Client: The target is a bacterial BolA family transcriptional regulator.

Target sequence: MTEHKTQLSRASRIETQLRELFSPVHFVLTDQSSQHAGHAGARPGGETHYHLSMHAAAFQGLSRVARQRLVYDALREEFDTGLHALTLDLKEAAGA

Starting nanobody, numbered sequentially along the chain: EVQLVESGGGLVQAGGSLRLSCVASGITLNRYLNAWYRQPPGNERDWVATILGSIAVEADSVKGRFTVSRDNAKNTLYLQMNSLEPEDTATYYCWDFRNNIWGQGTLVTVSS

Modelled complex:
Amino acid sequence: MTEHKTQLSRASRIETQLRELFSPVHFVLTDQSSQHAGHAGARPGGETHYHLSMHAAAFQGLSRVARQRLVYDALREEFDTGLHALTLDLKEAAGA
Amino acid sequence: EVQLVESGGGLVQAGGSLRLSCVASGITLNRYLNAWYRQPPGNERDWVATILGSIAVEADSVKGRFTVSRDNAKNTLYLQMNSLEPEDTATYYCWDFRNNIWGQGTLVTVSS
């Protein structure tokens, strides 16, 4: 007998994890999966394409590539389980 | 009370190596963000390296020469510094992001 665990949406998991790790002062995650609806490559259920805008003090002085590597590695399990594309706008905390 | 204490700085010839340590007390350093920054004489504090969980990233100016690591059993953050250059002369600080705590710094002087 197989039981399904109810899982949080991908967006919810991403938000929860990144808020814990980076304590951002600005966080906007946009699901862009609908931009691929109707194409041969579109997938049922979506949750495959996102844009993240995040501002955090932890990014102070880091290069763009270093910031991206921290975020991509933090979300590796999401990429392993269906996250196909994630574009990033990562900035230091404003006025810091 | 939470405290970070850096050590391992000193005078070294260009091309040499040093290993900096940052020992934490009052907190455990695991899985969260810890970093090294440096402040050259008369200049602003610059980012050197960050460790978050299992991933480490280093500034381009030190990539391939410096390595950040953490020993959870010793509650210690490390910075291994190889192929040192005079431009690496600075006071080096460790930072614990979660508690926003900085150490007092350890001076590294690299002579040509």

Consultant: All structures and binding effects discussed here are computed predictions, not measurements.

Client: How does F97Y, in the binder's CDR3, fare?

Consultant: It is inferior to the start by the score. F97 lies against target F22, S23, A57 and A58. Tyrosine keeps those contacts and hydrogen-bonds to the backbone of F22 and S23, while binder Y32 loses its hydrogen bond to target E20. New hydrogen bonds alone do not guarantee a gain.

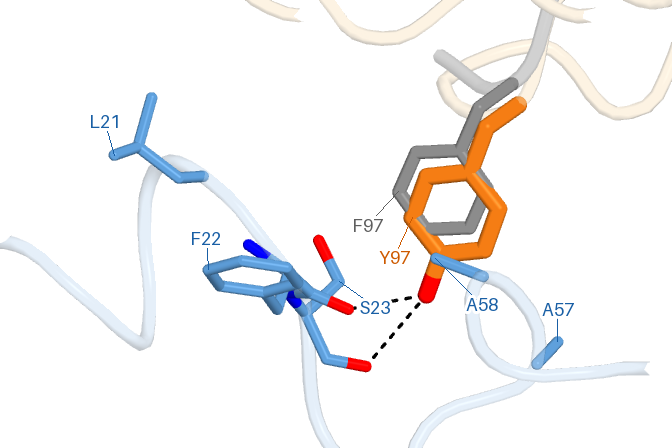
F97Y near target F22, S23, A57 and A58, with the old side chain gray, the new one orange and target residues blue. Only one of the repeated predictions is pictured each time, with dashes for its possible hydrogen bonds; the discussion ignores those that don't recur across predictions.

Client: What about Y32K in CDR1 with L52I in CDR2?

Consultant: That variant is far inferior by the score and cannot be placed reliably on the target. Y32 bonded to target E20, and L52 rested on the hydrophobic target residues F22 and L70. Disturbing either could be responsible.

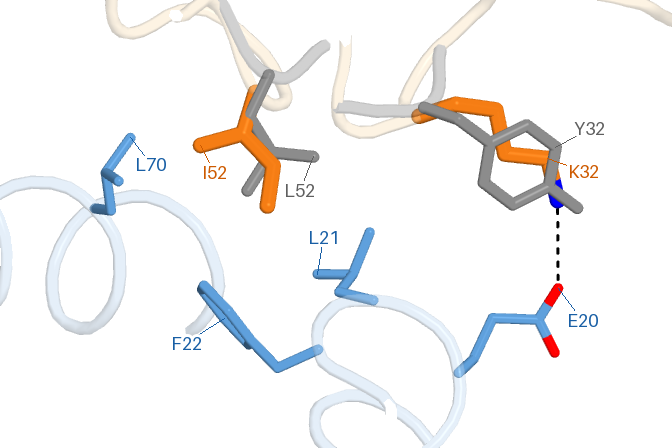
Y32K and L52I, with target E20, L21, F22 and L70.

Client: And I55A, in CDR2?

Consultant: It is superior by the score and becomes the best design so far. Alanine still touches target D73, and binder Y32 gains contact with target L21. A large greasy side chain may offer little beside a charged aspartate, and trimming it may let the loops settle.

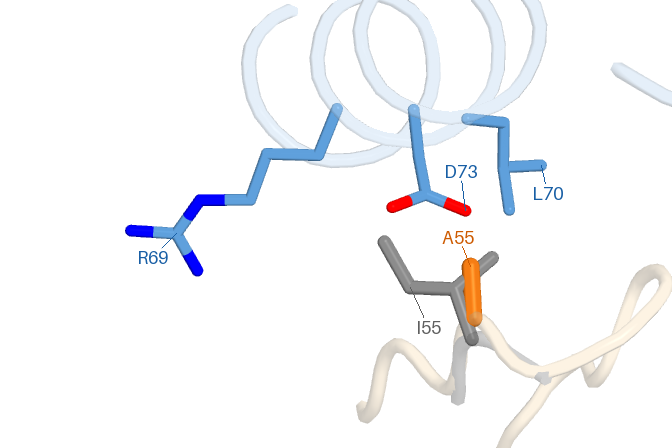
I55A beside target R69, L70 and D73.

Client: On that design, what do R31F in CDR1 and L52P do?

Consultant: They leave it far inferior by the score, with no dependable binding arrangement. R31 formed a salt bridge with target E20, which phenylalanine cannot make, and L52 covered target L21, F22 and L70. This variant cannot separate the two effects.

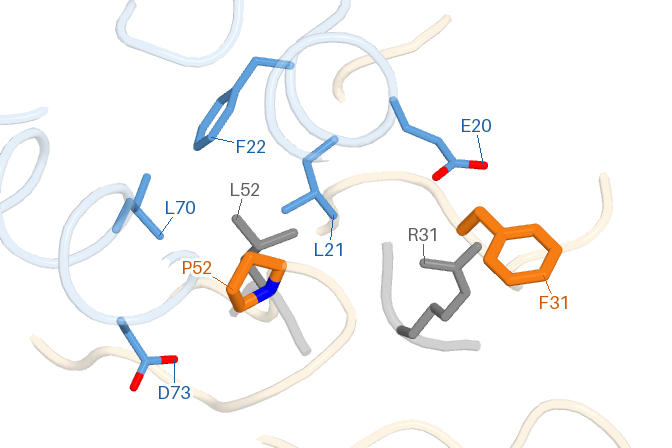
R31F and L52P, with target E20, L21, F22 and L70.

Client: What happens with Y32W?

Consultant: By the score, it is inferior. Tryptophan lies against target E20 and L21 as tyrosine did, but lacks the hydrogen bond to E20. The bulkier ring may simply fit this spot less comfortably.

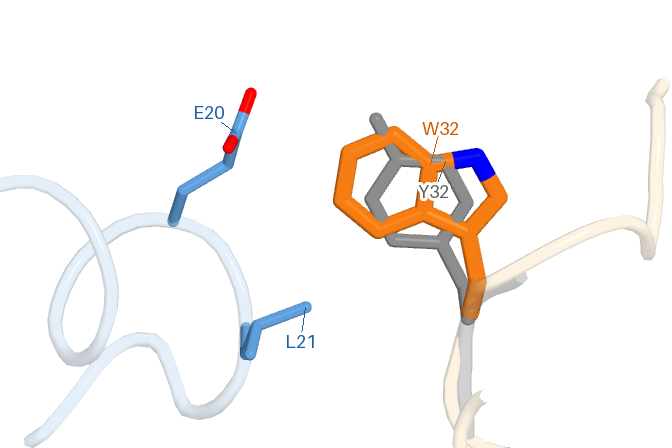
Y32W beside target E20 and L21.

Client: How about V57T in CDR2 together with F97R?

Consultant: The pair is far inferior by the score, and its position on the target is uncertain. Binder V57 sat against target A66, R69 and L70, and F97 against the patch around target F22 and A58. Both substitutions bring polarity to largely nonpolar contacts, which may be costly, but neither is isolated.

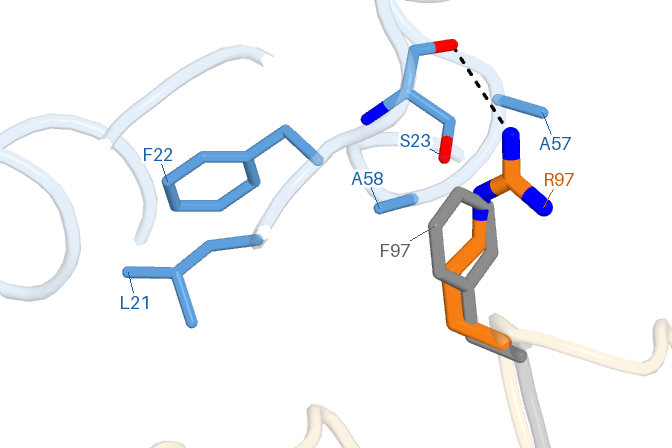
F97R near target F22, S23, A57 and A58.

Client: And V57I alone?

Consultant: It is far inferior by the score. Isoleucine meets the same helical target residues, A66, R69 and L70, yet W95 in the binder's CDR3 loses contact with target A58. One inference is that this site is tight, so even one extra carbon shifts the binder.

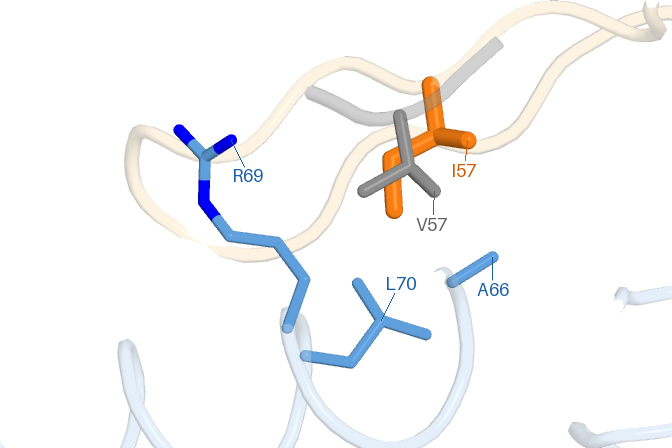
V57I against target A66, R69 and L70.

Client: What comes of N30G in CDR1 with G53L in CDR2?

Consultant: This variant is superior by the score, and both substitutions carry forward. Neither position had a persistent target contact. G30 still has none, but L53 now reaches target L21 and A74, while binder R31 loses its salt bridge to target E20. Wider hydrophobic coverage is a plausible cause, though the credit cannot be assigned to either substitution alone.

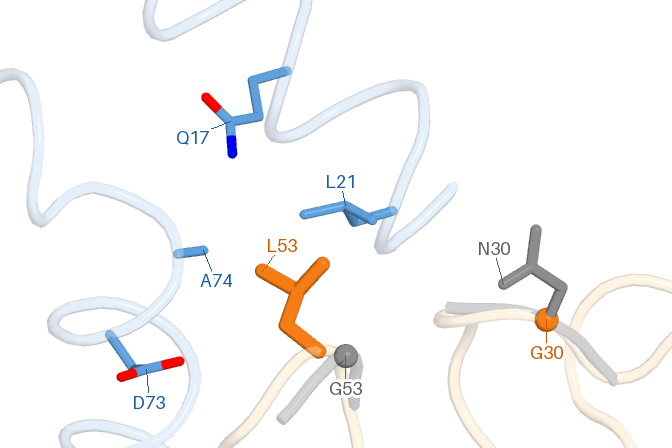
N30G and G53L, with target Q17, L21, D73 and A74.

Client: What does F97N do?

Consultant: It is superior by the score, giving a new best design so far. The ring's packing gives way to a hydrogen bond with the backbone of target F22, and binder W95 gains contact with target A57. Since tyrosine also bonded to that backbone, the advantage may lie in doing so with a compact side chain.

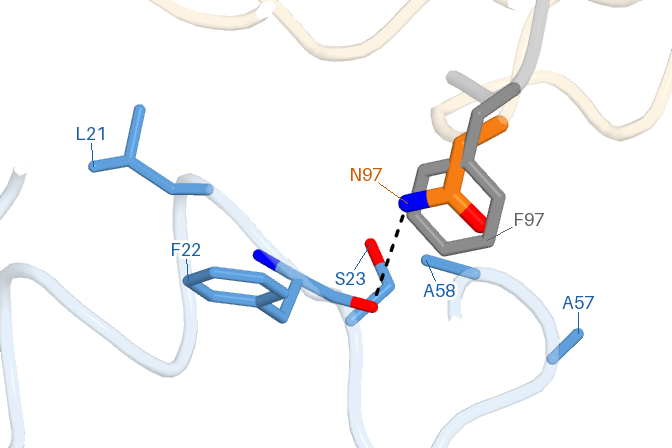
F97N near target F22, S23, A57 and A58.

Client: And L33R in CDR1 with R98L in CDR3?

Consultant: By the score they are far inferior, and no trustworthy complex emerges. L33 nestled against target F22 and A58, whereas R98 only grazed target S23. Burying a charge at position 33 is the likelier problem, although R98L may contribute.

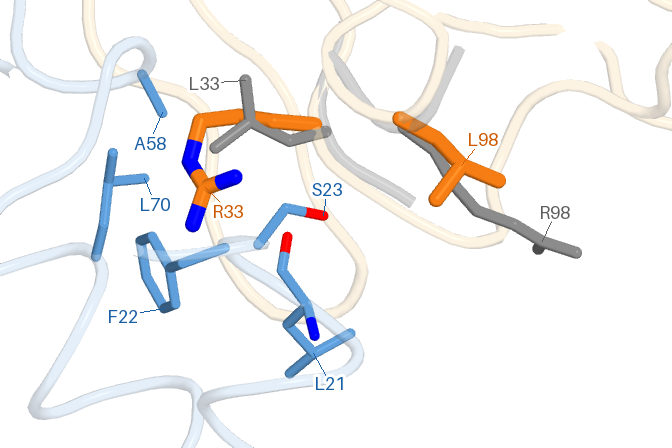
L33R and R98L laid onto the earlier design's pose, near target F22, S23 and A58.

Client: How does Y32D compare?

Consultant: It is about level by the score and is not adopted. Aspartate gives up tyrosine's hydrogen bond to target E20 and its packing against E20 and L21. Those contacts appear dispensable in this design, so the lost bond alone is a doubtful explanation for Y32W.

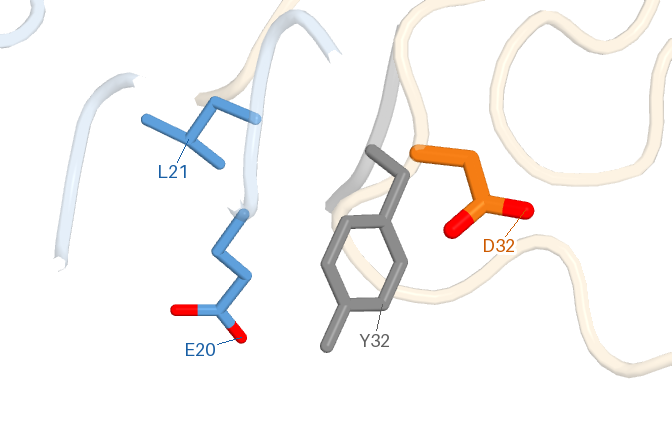
Y32D with target E20 and L21.

Client: What about L33W?

Consultant: That variant is far inferior by the score. Tryptophan keeps leucine's contacts with target F22 and A58 and adds F59 and L70. Binder R31 regains its salt bridge, and the backbone of binder A55 bonds to target D73. However, W95 loses target A57, and N97 loses its bond to target F22. The large ring may wedge CDR3 away, outweighing the additions.

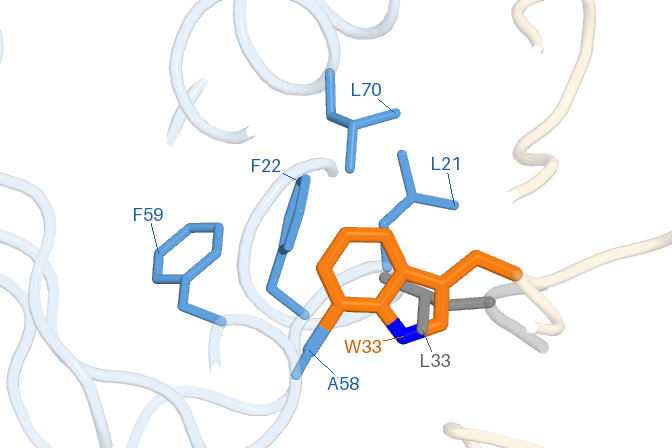
L33W among target F22, A58, F59 and L70.

Client: And S54T, in CDR2?

Consultant: The score is essentially unchanged, so serine stays. S54 hydrogen-bonds to target D73, while threonine makes no lasting contact, suggesting that this bond contributes little.

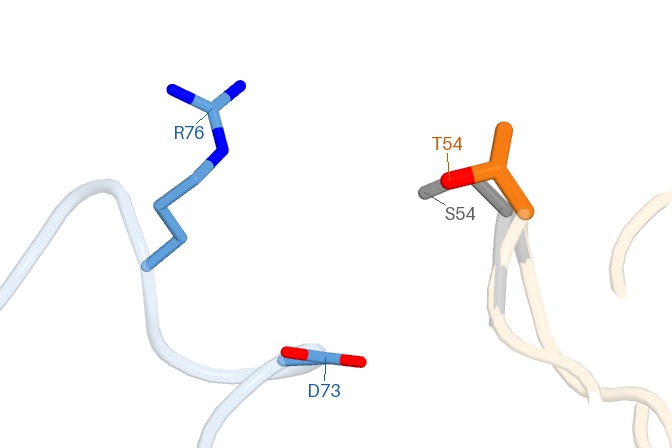
S54T with target D73 and R76.

Client: What does A56S do, in the same loop?

Consultant: It roughly ties by the score and is not kept. Alanine only brushes target R69, and serine has no stable partner on the target. Binder Y32 also loses contact with target L21, at no evident cost.

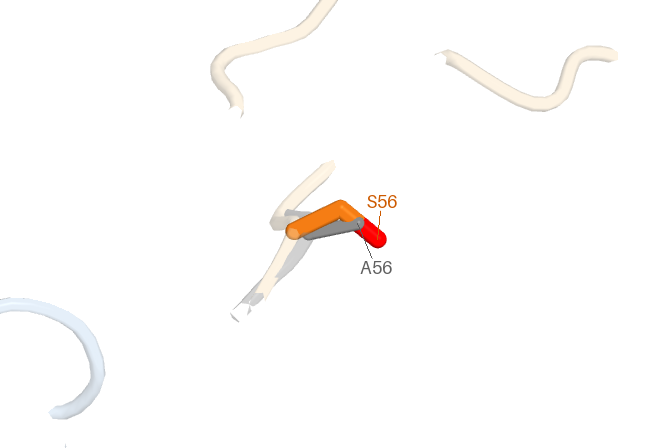
A56S, with no target residue close enough to be drawn.

Client: How does L52P fare by itself?

Consultant: It is far inferior by the score. Leucine spanned target L21, F22 and L70, but proline reaches only L70. Binder Y32 and L53 lose target L21, and Y32 loses its bond to E20, although binder L33 and N97 pick up contacts with L21. Binder K63 also approaches the similarly charged target R69. Proline probably underfills the hydrophobic patch and may distort CDR2.

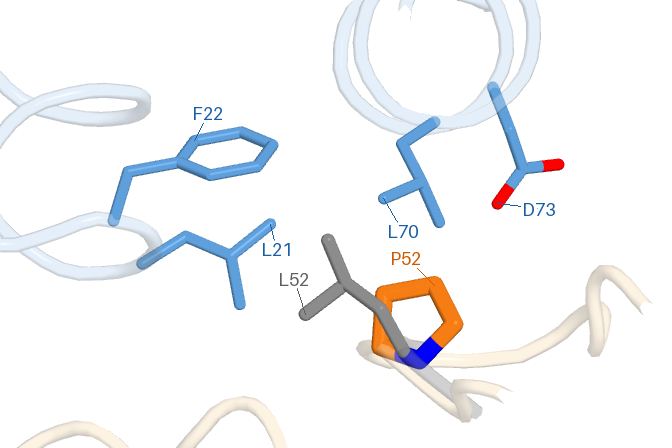
L52P near target L21, F22 and L70.

Client: And S54R?

Consultant: By the score it is comparable, so the best design so far stands. Arginine trades the hydrogen bond to target D73 for packing against target R76, and binder K63 nears target R69. Repulsion between these positive charges may offset the added contact.

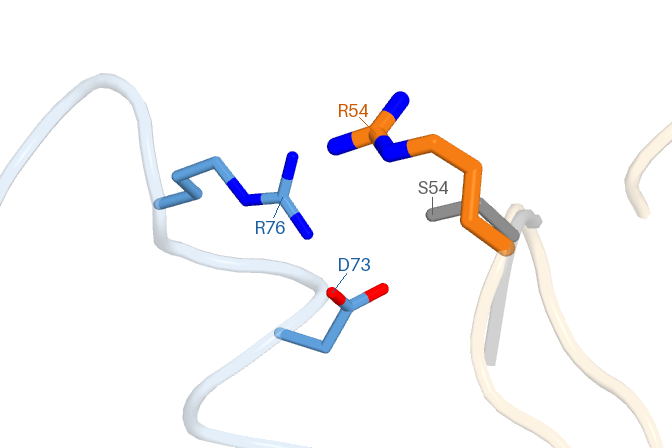
S54R beside target D73 and R76.

Client: Which design is best overall?

Consultant: The one carrying N30G, G53L, I55A and F97N. It is far superior to the start by the score, and its interface is predicted with confidence.

Final sequence: EVQLVESGGGLVQAGGSLRLSCVASGITLGRYLNAWYRQPPGNERDWVATILLSAAVEADSVKGRFTVSRDNAKNTLYLQMNSLEPEDTATYYCWDNRNNIWGQGTLVTVSS

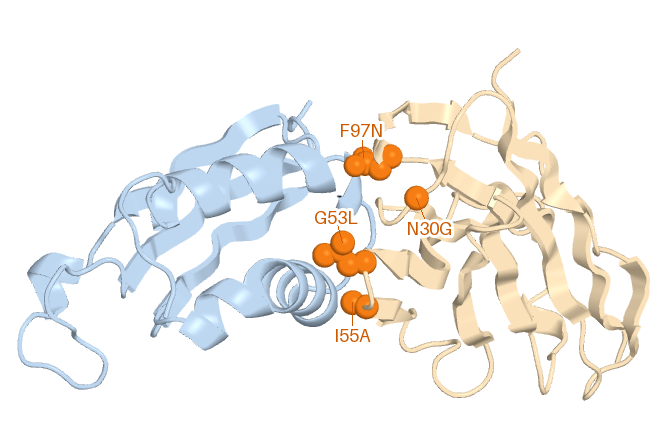
The whole final complex, with the target pale blue, the binder pale orange and side chains that differ from the start as orange spheres.

Client: So what does this target want from a binder?

Consultant: The predictions favor closely fitted aliphatic side chains on its hydrophobic helical surface. Binder L33, L52 and L53 together cover target L21, F22, A58, L70 and A74, while binder V57 fits against target A66, R69 and L70. They also favor a small residue at binder position 55 and a compact polar one at 97 that can bond to the backbone of target F22.

Other binder residues make modelled contacts but are untested by substitution: W95 on target A57 and A58, T50 on L70, and, in the framework, W47 on G61, L62 and A66 and Y37 bonding to the Q60 backbone.

Binder positions 54 and 56 look tolerant, and the polar contacts with target E20 and D73 seem optional. The predictions disfavor extra bulk at binder positions 32, 33, 57 and 97, proline at 52 and, less certainly, a charge at 33. Overall, they reward fit more than added contacts.